The target is a dual specificity protein phosphatase family protein from Betaproteobacteria. Its binding site spans a strand around Ile7 and Phe8, a helix carrying Glu13, a patch formed by Glu17, Arg20, Trp23 and Trp42, and loops at Arg93 to Ser97 and Pro113 to Leu120.

Target sequence: MSLKTVIFMGRIEAEAEPARSDWAVISLSEWGSETAKLKDGWYAVLRQEFHDIDQEMPDEPYVLFSEDQAREMIRFVETVEANGIDGILVHCRAGISRSAAVAKWIAGRYDLPFPEGYSLYNKHVFRVLLSAENL

The binder is a nanobody, numbered sequentially along its chain rather than by an antibody scheme.

Starting sequence: QVQLVESGGGLVQAGGSLRLSCAASGFTSSIYQIHWYRQAPGKEREWVAAIISLSGDTHYADSVKGRFTISRDNAKNTVYLQMNSLKPEDTAVYYCNVNEQSLDTPFETYWGQGTQVTVSS

In silico complex, binder last:
Amino acid sequence: MSLKTVIFMGRIEAEAEPARSDWAVISLSEWGSETAKLKDGWYAVLRQEFHDIDQEMPDEPYVLFSEDQAREMIRFVETVEANGIDGILVHCRAGISRSAAVAKWIAGRYDLPFPEGYSLYNKHVFRVLLSAENL
Amino acid sequence: QVQLVESGGGLVQAGGSLRLSCAASGFTSSIYQIHWYRQAPGKEREWVAAIISLSGDTHYADSVKGRFTISRDNAKNTVYLQMNSLKPEDTAVYYCNVNEQSLDTPFETYWGQGTQVTVSS
Repeated sequence: MSLKTVIFMGRIEAEAEPARSDWAVISLSEWGSETAKLKDGWYAVLRQEFHDIDQEMPDEPYVLFSEDQAREMIRFVETVEANGIDGILVHCRAGISRSAAVAKWIAGRYDLPFPEGYSLYNKHVFRVLLSAENL
Repeated sequence: QVQLVESGGGLVQAGGSLRLSCAASGFTSSIYQIHWYRQAPGKEREWVAAIISLSGDTHYADSVKGRFTISRDNAKNTVYLQMNSLKPEDTAVYYCNVNEQSLDTPFETYWGQGTQVTVSS
């Protein structure tokens, strides 16, 4: 197993991070928001847009994390791991909820460290990833 | 290694104010989150507020939003929790917590010893 580390952080922190050619990035933004200005040189970058909400909100313009987005993310992670990449950096706007949920899923999938007792992750995102991985 | 020292707890009447301090030193990364949690006797530990290292963004639990303010003084390496309009329900031990990350050393988690806040009616 080549994947050794997953981390999560906010957009400003991710933009400041020097790129590493043996690391991939999962870059999460809200729908219609400015995308992160990541430095050049990361192995690969997956960009997705969805809001930080746990359920549908009728009559509001929020976009929930979807099963299609989860399958795309799972394929991305599997490809990155298969190519021998050392780590994955996940970021969202604040680095507390959405990116933490993705990092938690990756850490559980590949038996990597994750902050013990951290409960602030987006529960919907985590649940959809677990469901989409087919077990 | 990160060291955390909390202070500022005490007894205050309802409607009063307190300011908690967390002196936080020994960071090896520029990427960290500082949190306040609280735990009342017989209750689960409850998240209160967070501040992010580089952005300085702040986040609050609904139960304290508008009454509590988290802030940081970089010159003193200290994070504050300003607690206004205190209620008896705010009575708890308050803990400072740090999550520190880097690409070279994954996350590390640190907790302070806690400081008691008691709000009397």

Every structure and binding effect described here is a computational prediction, not a measurement. Each variant is built on, and compared with, the best design so far, the incumbent.

The first variant changes the binder's leucine 54 to glutamate and aspartate 104 to methionine. Leu54, in CDR2, lies against the target's Glu13, while Asp104, in CDR3, forms a salt bridge with its Arg20. On this prediction, the pair would make binding much weaker. No reliable pose emerges, but placing an acid beside Glu13 and removing Arg20's partner are both plausible costs.

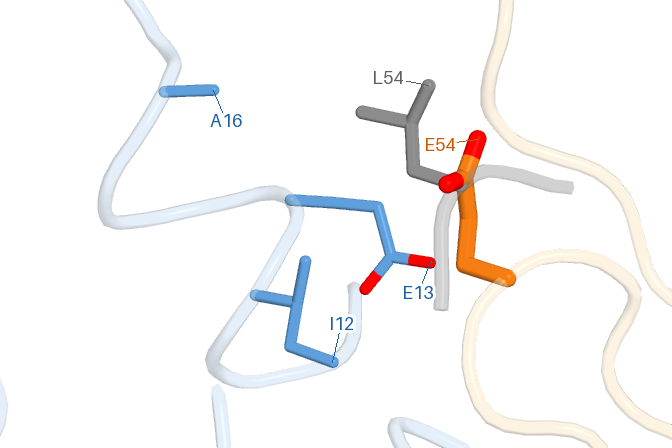
Leucine 54 to glutamate near Ile12, Glu13 and Ala16, with the old side chain gray, the new one orange and target residues blue. In every panel, a dashed line is a polar contact in that particular model; the discussion ignores those that don't recur across predictions.

Next come glutamine 101 to tryptophan and leucine 103 to arginine, both in CDR3. Gln101 hydrogen-bonds to the target's Phe8 backbone, and Leu103 nestles among its Ile7, Glu17, Arg20, Trp23 and Trp42. The computed verdict is detrimental. Trp101 trades the hydrogen bond for packing. Arg103 pairs with the target's Glu17 but sits near Arg20, where like charges may offset the gain.

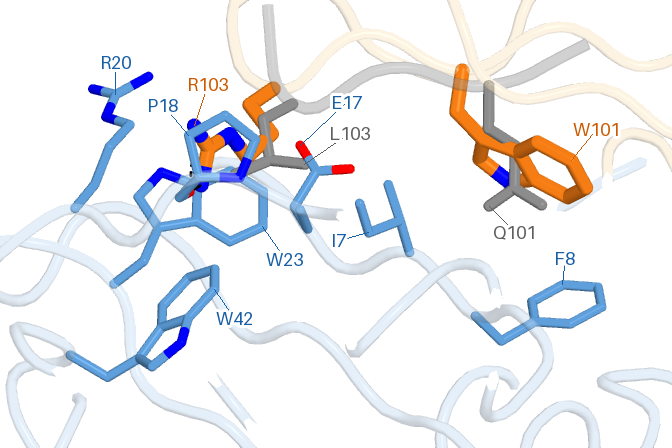
Leucine 103 to arginine and glutamine 101 to tryptophan, with target Ile7, Phe8, Glu17, Arg20, Trp23 and Trp42.

In CDR2, leucine 54 to phenylalanine comes with serine 55 to alanine. Both original residues make backbone hydrogen bonds with the target's Glu13, and Ser55 also touches its Ile12. The change weakens predicted binding. Phe54 keeps its bond and reaches Ile12, but Ala55 only grazes the helix, possibly losing more than the ring adds.

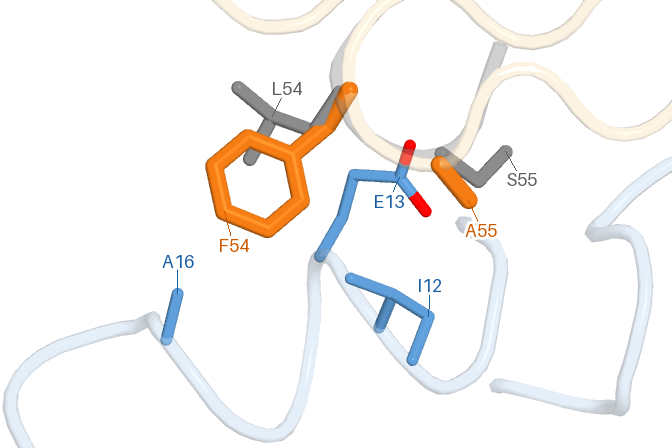
Leucine 54 to phenylalanine and serine 55 to alanine beside target Ile12, Glu13 and Ala16.

Another variant takes histidine 35 to arginine and leucine 103 to isoleucine. His35, in CDR1, brushes the target's Leu120, and Leu103 occupies the Trp23 and Trp42 patch. Binding is expected to be much weaker. The complex cannot be placed with confidence, so a long cation near Leu120 and altered branching at 103 both remain suspects.

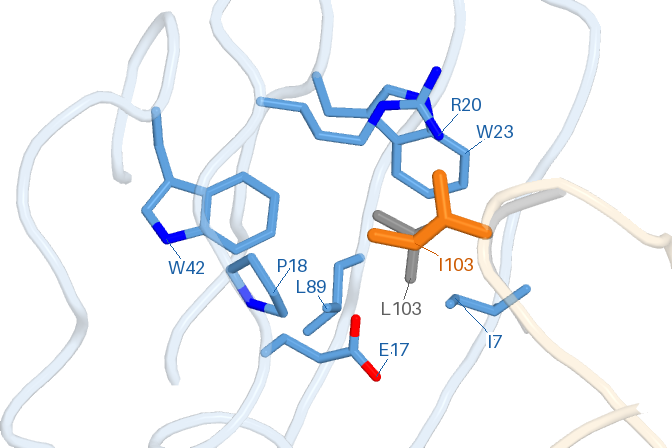
Leucine 103 to isoleucine among target Ile7, Glu17, Arg20, Trp23 and Trp42.

Isoleucine 52 to tyrosine is paired with proline 106 to glutamine. Ile52, in CDR2, rests on the target's Ile96, and Pro106, in CDR3, on its Thr5. The modelled effect is detrimental. Tyr52 hydrogen-bonds to the target backbone at Ala94 and Gly95, and Gln106 at Lys4. However, the binder's Leu54 loses its bond to Glu13 and its Phe107 leaves Pro113, suggesting that the new contacts displace existing ones.

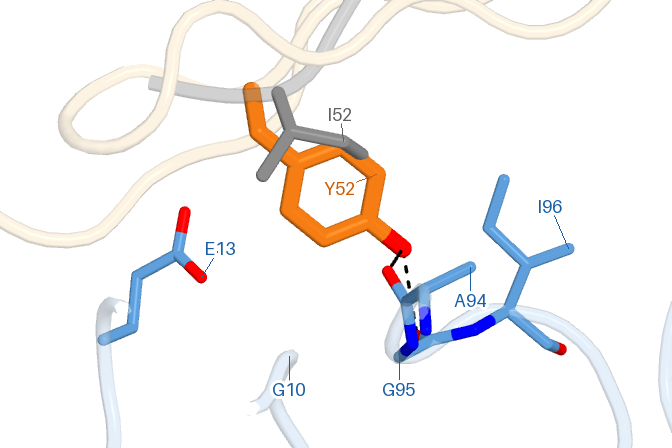
Isoleucine 52 to tyrosine with target Glu13, Ala94, Gly95 and Ile96.

Aspartate 57 to methionine, in CDR2, accompanies threonine 105 to arginine, in CDR3. Neither original residue touches the target consistently. Together they strengthen predicted binding, and the variant becomes the incumbent. Met57 settles against the target's Arg93 and Ala94, while Arg105 just skims Thr5. Added packing from the flexible methionine is a plausible reason, though the altered charges may matter too.

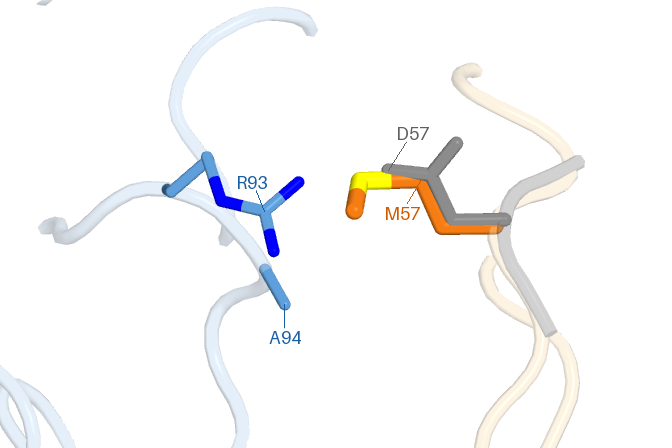
Aspartate 57 to methionine next to target Arg93 and Ala94.

The following variant changes histidine 35 to threonine and leucine 54 to serine. His35 lightly touches the target's Ile96, Tyr118 and Leu120, and Leu54 still lies on Glu13. On this prediction, binding would be stronger, so both substitutions are carried forward. Thr35 packs against Leu120, and Ser54 hydrogen-bonds to Glu13. The binder's Gln33 switches from the target's Gly95 to Tyr118, and its Trp47 gains Ser119, although Ser55 leaves Ile12. The smaller side chains may let the binder settle closer to the Tyr118 loop.

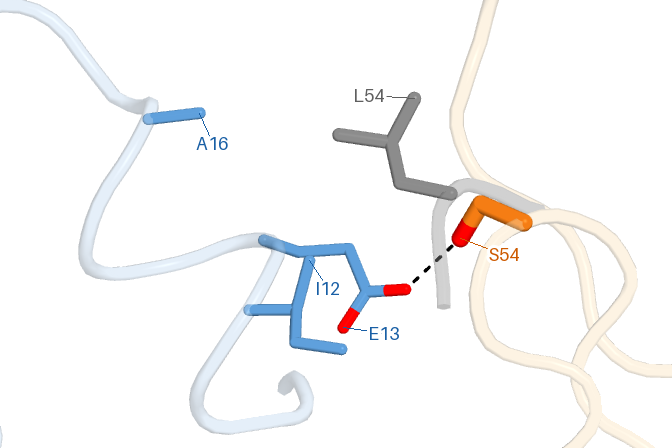
Leucine 54 to serine beside target Ile12, Glu13 and Ala16.

Methionine 57 to serine is tried with glutamine 101 to tyrosine. Met57 covers the target's Arg93 and Ala94, while Gln101 touches Ile7 and bonds to the Phe8 backbone. The computed verdict is inconsequential. Ser57 keeps only Ala94, and Tyr101 moves onto the target's Met9. Either the effects cancel, or the Arg93 contact and the glutamine's bond matter little.

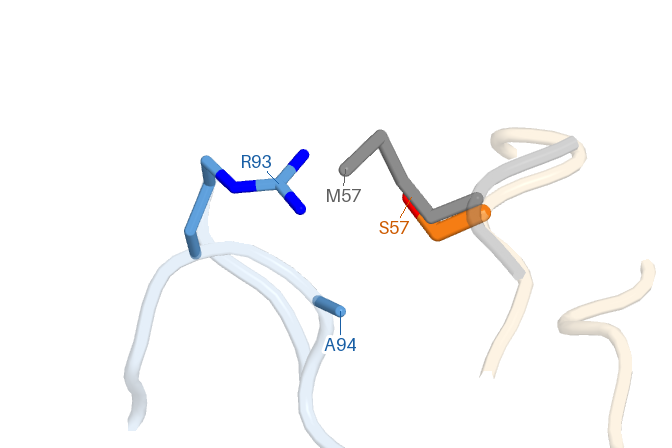
Methionine 57 to serine next to target Arg93 and Ala94.

Then come serine 54 to arginine and serine 102 to glycine. Ser54 hydrogen-bonds to the target's Glu13, and Ser102, in CDR3, hardly reaches Ile7. Predicted binding stays about the same. Gly102 remains peripheral, and Arg54 leans on Glu13 without forming a salt bridge. Opposite charges evidently need not pair, and the serine's hydrogen bond appears replaceable.

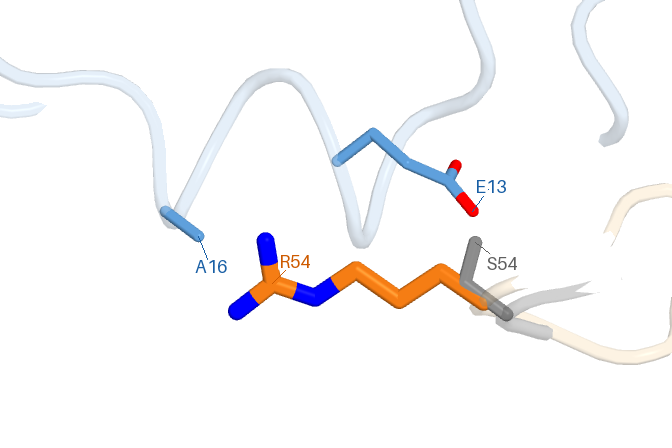
Serine 54 to arginine beside target Glu13 and Ala16.

Leucine 103 to valine is combined with aspartate 104 to glutamate. Leu103 contacts the target's Glu17, Arg20, Trp23 and Trp42, and Asp104 pairs with Arg20. These substitutions are expected to make binding weaker. The shorter Val103 no longer reaches Trp42, and the longer Glu104 loses the salt bridge. Both preserve the side chain's character, so geometry is the likely problem.

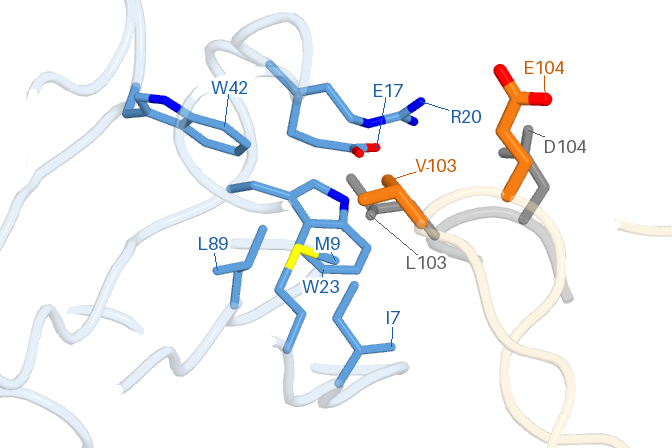
Leucine 103 to valine and aspartate 104 to glutamate among target Glu17, Arg20, Trp23 and Trp42.

The next pair is isoleucine 52 to leucine and leucine 103 to methionine, at the contacts with the target's Ile96 and its tryptophan patch. The modelled verdict is strongly detrimental. Leu52 keeps Ile96 and adds Ala94, while Met103 retains the leucine's partners and adds Ile7. These contacts do not explain the drop.

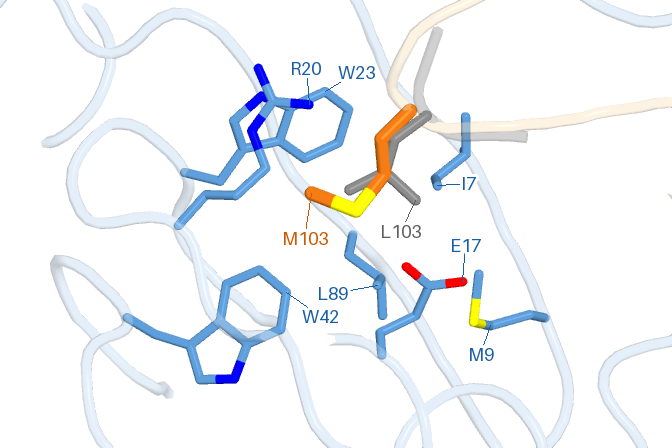
Leucine 103 to methionine among target Ile7, Glu17, Arg20, Trp23 and Trp42.

Threonine 35 to arginine comes with glutamine 101 to lysine. Thr35 sits against the target's Leu120, and Gln101 against Ile7 and the Phe8 backbone. The change greatly weakens predicted binding, leaving no trustworthy pose. Both substitutions put a charge beside nonpolar residues. Arg35 has now appeared twice with this result, which casts suspicion on it without isolating it.

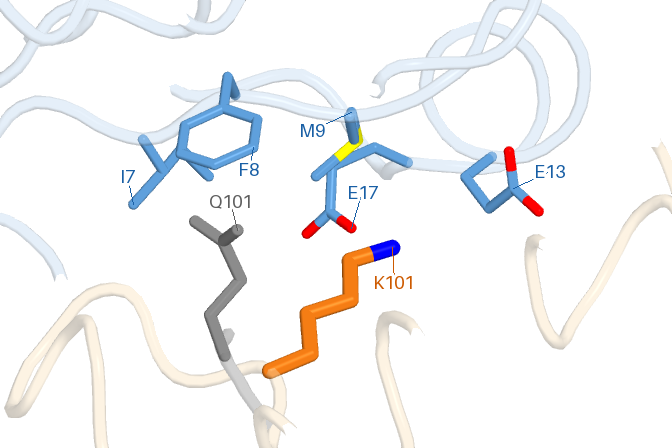
Glutamine 101 to lysine, laid onto the earlier design's pose, near target Ile7, Phe8 and Met9.

Within CDR3, leucine 103 to lysine joins phenylalanine 107 to tyrosine. Leu103 lies in the tryptophan patch, and Phe107 spans the target's Ile7, Phe8 and Pro113 to Pro115. On this prediction, binding would be little different. Lys103 forms a salt bridge with Glu17 but loses Trp42 and approaches the like-charged Arg20, which no longer pairs with the binder's Asp104. Tyr107 adds a hydrogen bond to the Phe8 backbone, so gains and losses may balance.

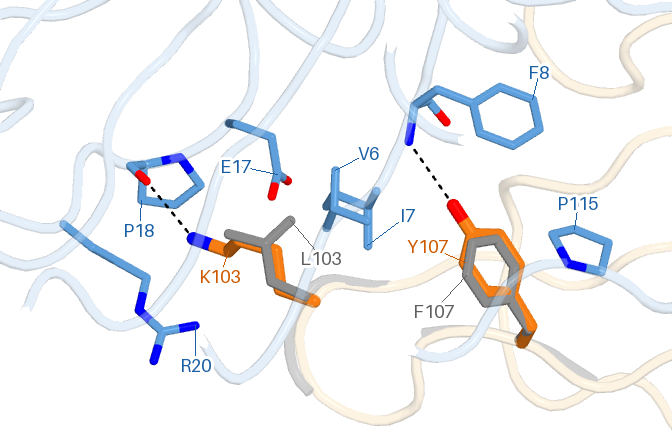
Leucine 103 to lysine and phenylalanine 107 to tyrosine, with target Ile7, Phe8, Glu17, Arg20 and Pro115.

Threonine 58 to leucine is paired with glutamine 101 to leucine. Thr58, in CDR2, grazes the target's Ile96, and Gln101 bonds to the Phe8 backbone. The computed effect is inconsequential. Both leucines make only glancing contact, while the binder's Phe107 picks up the target's Val6. Again the glutamine's hydrogen bond looks dispensable.

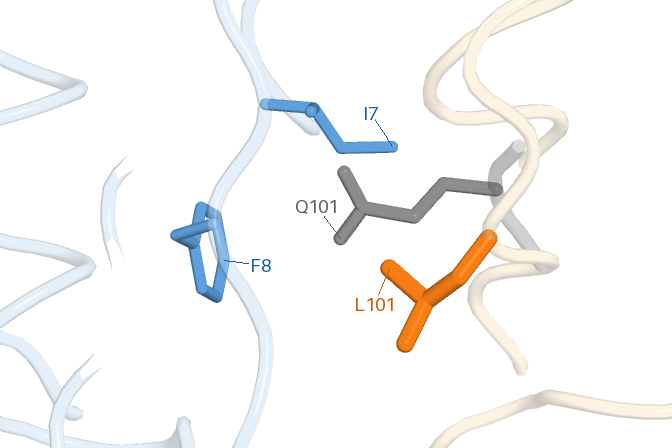
Glutamine 101 to leucine beside target Ile7 and Phe8.

Another CDR3 variant takes serine 102 to aspartate and phenylalanine 107 to isoleucine. Ser102 skims the target's Ile7, and Phe107 stretches from Ile7 and Phe8 to Pro113, Phe114 and Pro115. The pair strengthens predicted binding and gives the new incumbent. Asp102 stays marginal, Ile107 keeps only Ile7, Phe8 and Pro115, and the binder's Gln101 loses its bond to Phe8. A compact side chain may fit better at 107, but the contacts alone do not account for the gain.

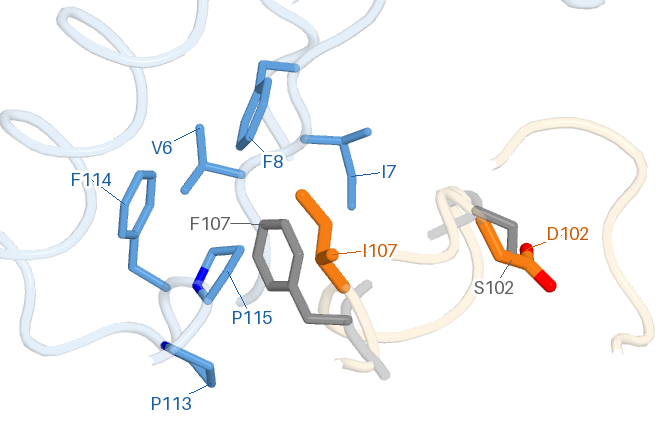
Phenylalanine 107 to isoleucine and serine 102 to aspartate, with target Ile7, Phe8 and Pro113 to Pro115.

In CDR1, isoleucine 31 to arginine accompanies threonine 35 to histidine. Ile31 rests on the target's Glu13, and Thr35 on its Leu120. Binding is expected to be much weaker, and no dependable pose is found. Earlier incumbents accommodated His35, so Arg31 is the likelier culprit, though histidine may no longer fit the adjusted interface.

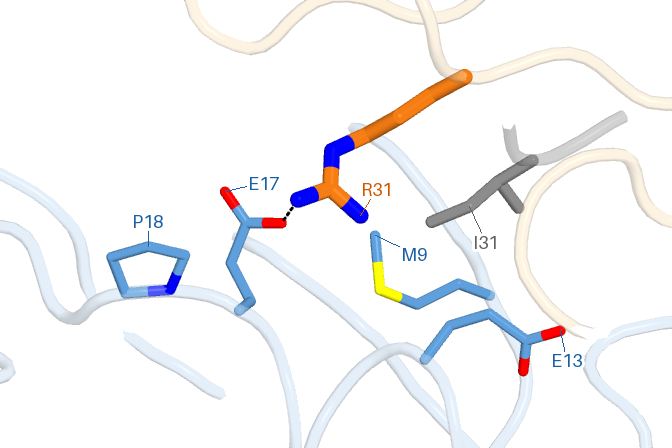
Isoleucine 31 to arginine near target Met9, Glu13, Glu17 and Pro18.

The best design overall carries Thr35, Ser54, Met57, Asp102, Arg105 and Ile107. It is predicted to bind far better than the starting nanobody, with a confidently modelled interface.

Final sequence: QVQLVESGGGLVQAGGSLRLSCAASGFTSSIYQITWYRQAPGKEREWVAAIISSSGMTHYADSVKGRFTISRDNAKNTVYLQMNSLKPEDTAVYYCNVNEQDLDRPIETYWGQGTQVTVSS

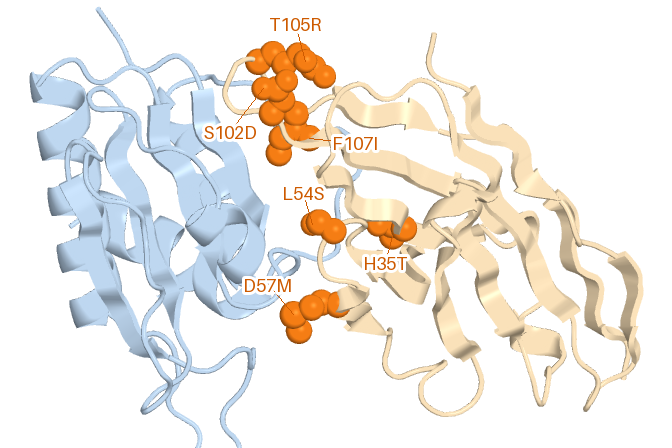
The final complex, with the target pale blue, the binder pale orange and side chains that differ from the start as orange spheres.

The predictions favor a binder with well-fitted nonpolar side chains at the main contacts: Leu103 against the target's Trp23 and Trp42, Ile52 on its Ile96, and Ile107 between its Phe8 and Pro115. Small polar residues suit positions 35 and 54, with threonine against the target's Leu120 and serine at its Glu13. The binder's Gln33 and Trp47 support the contact with Tyr118 to Leu120, and Asp104 has the reach to pair with Arg20. Methionine suits position 57, although serine appears tolerable, and positions 58, 101 and 102 allow some variety.

The predictions argue against arginine at 31 or 35, an acid at 54 facing Glu13, and casual swaps at 52, 103 or 104, even conservative ones. Every substitution was tested with a partner, so these preferences are inferences, but together they favor fit over bulk or extra contacts.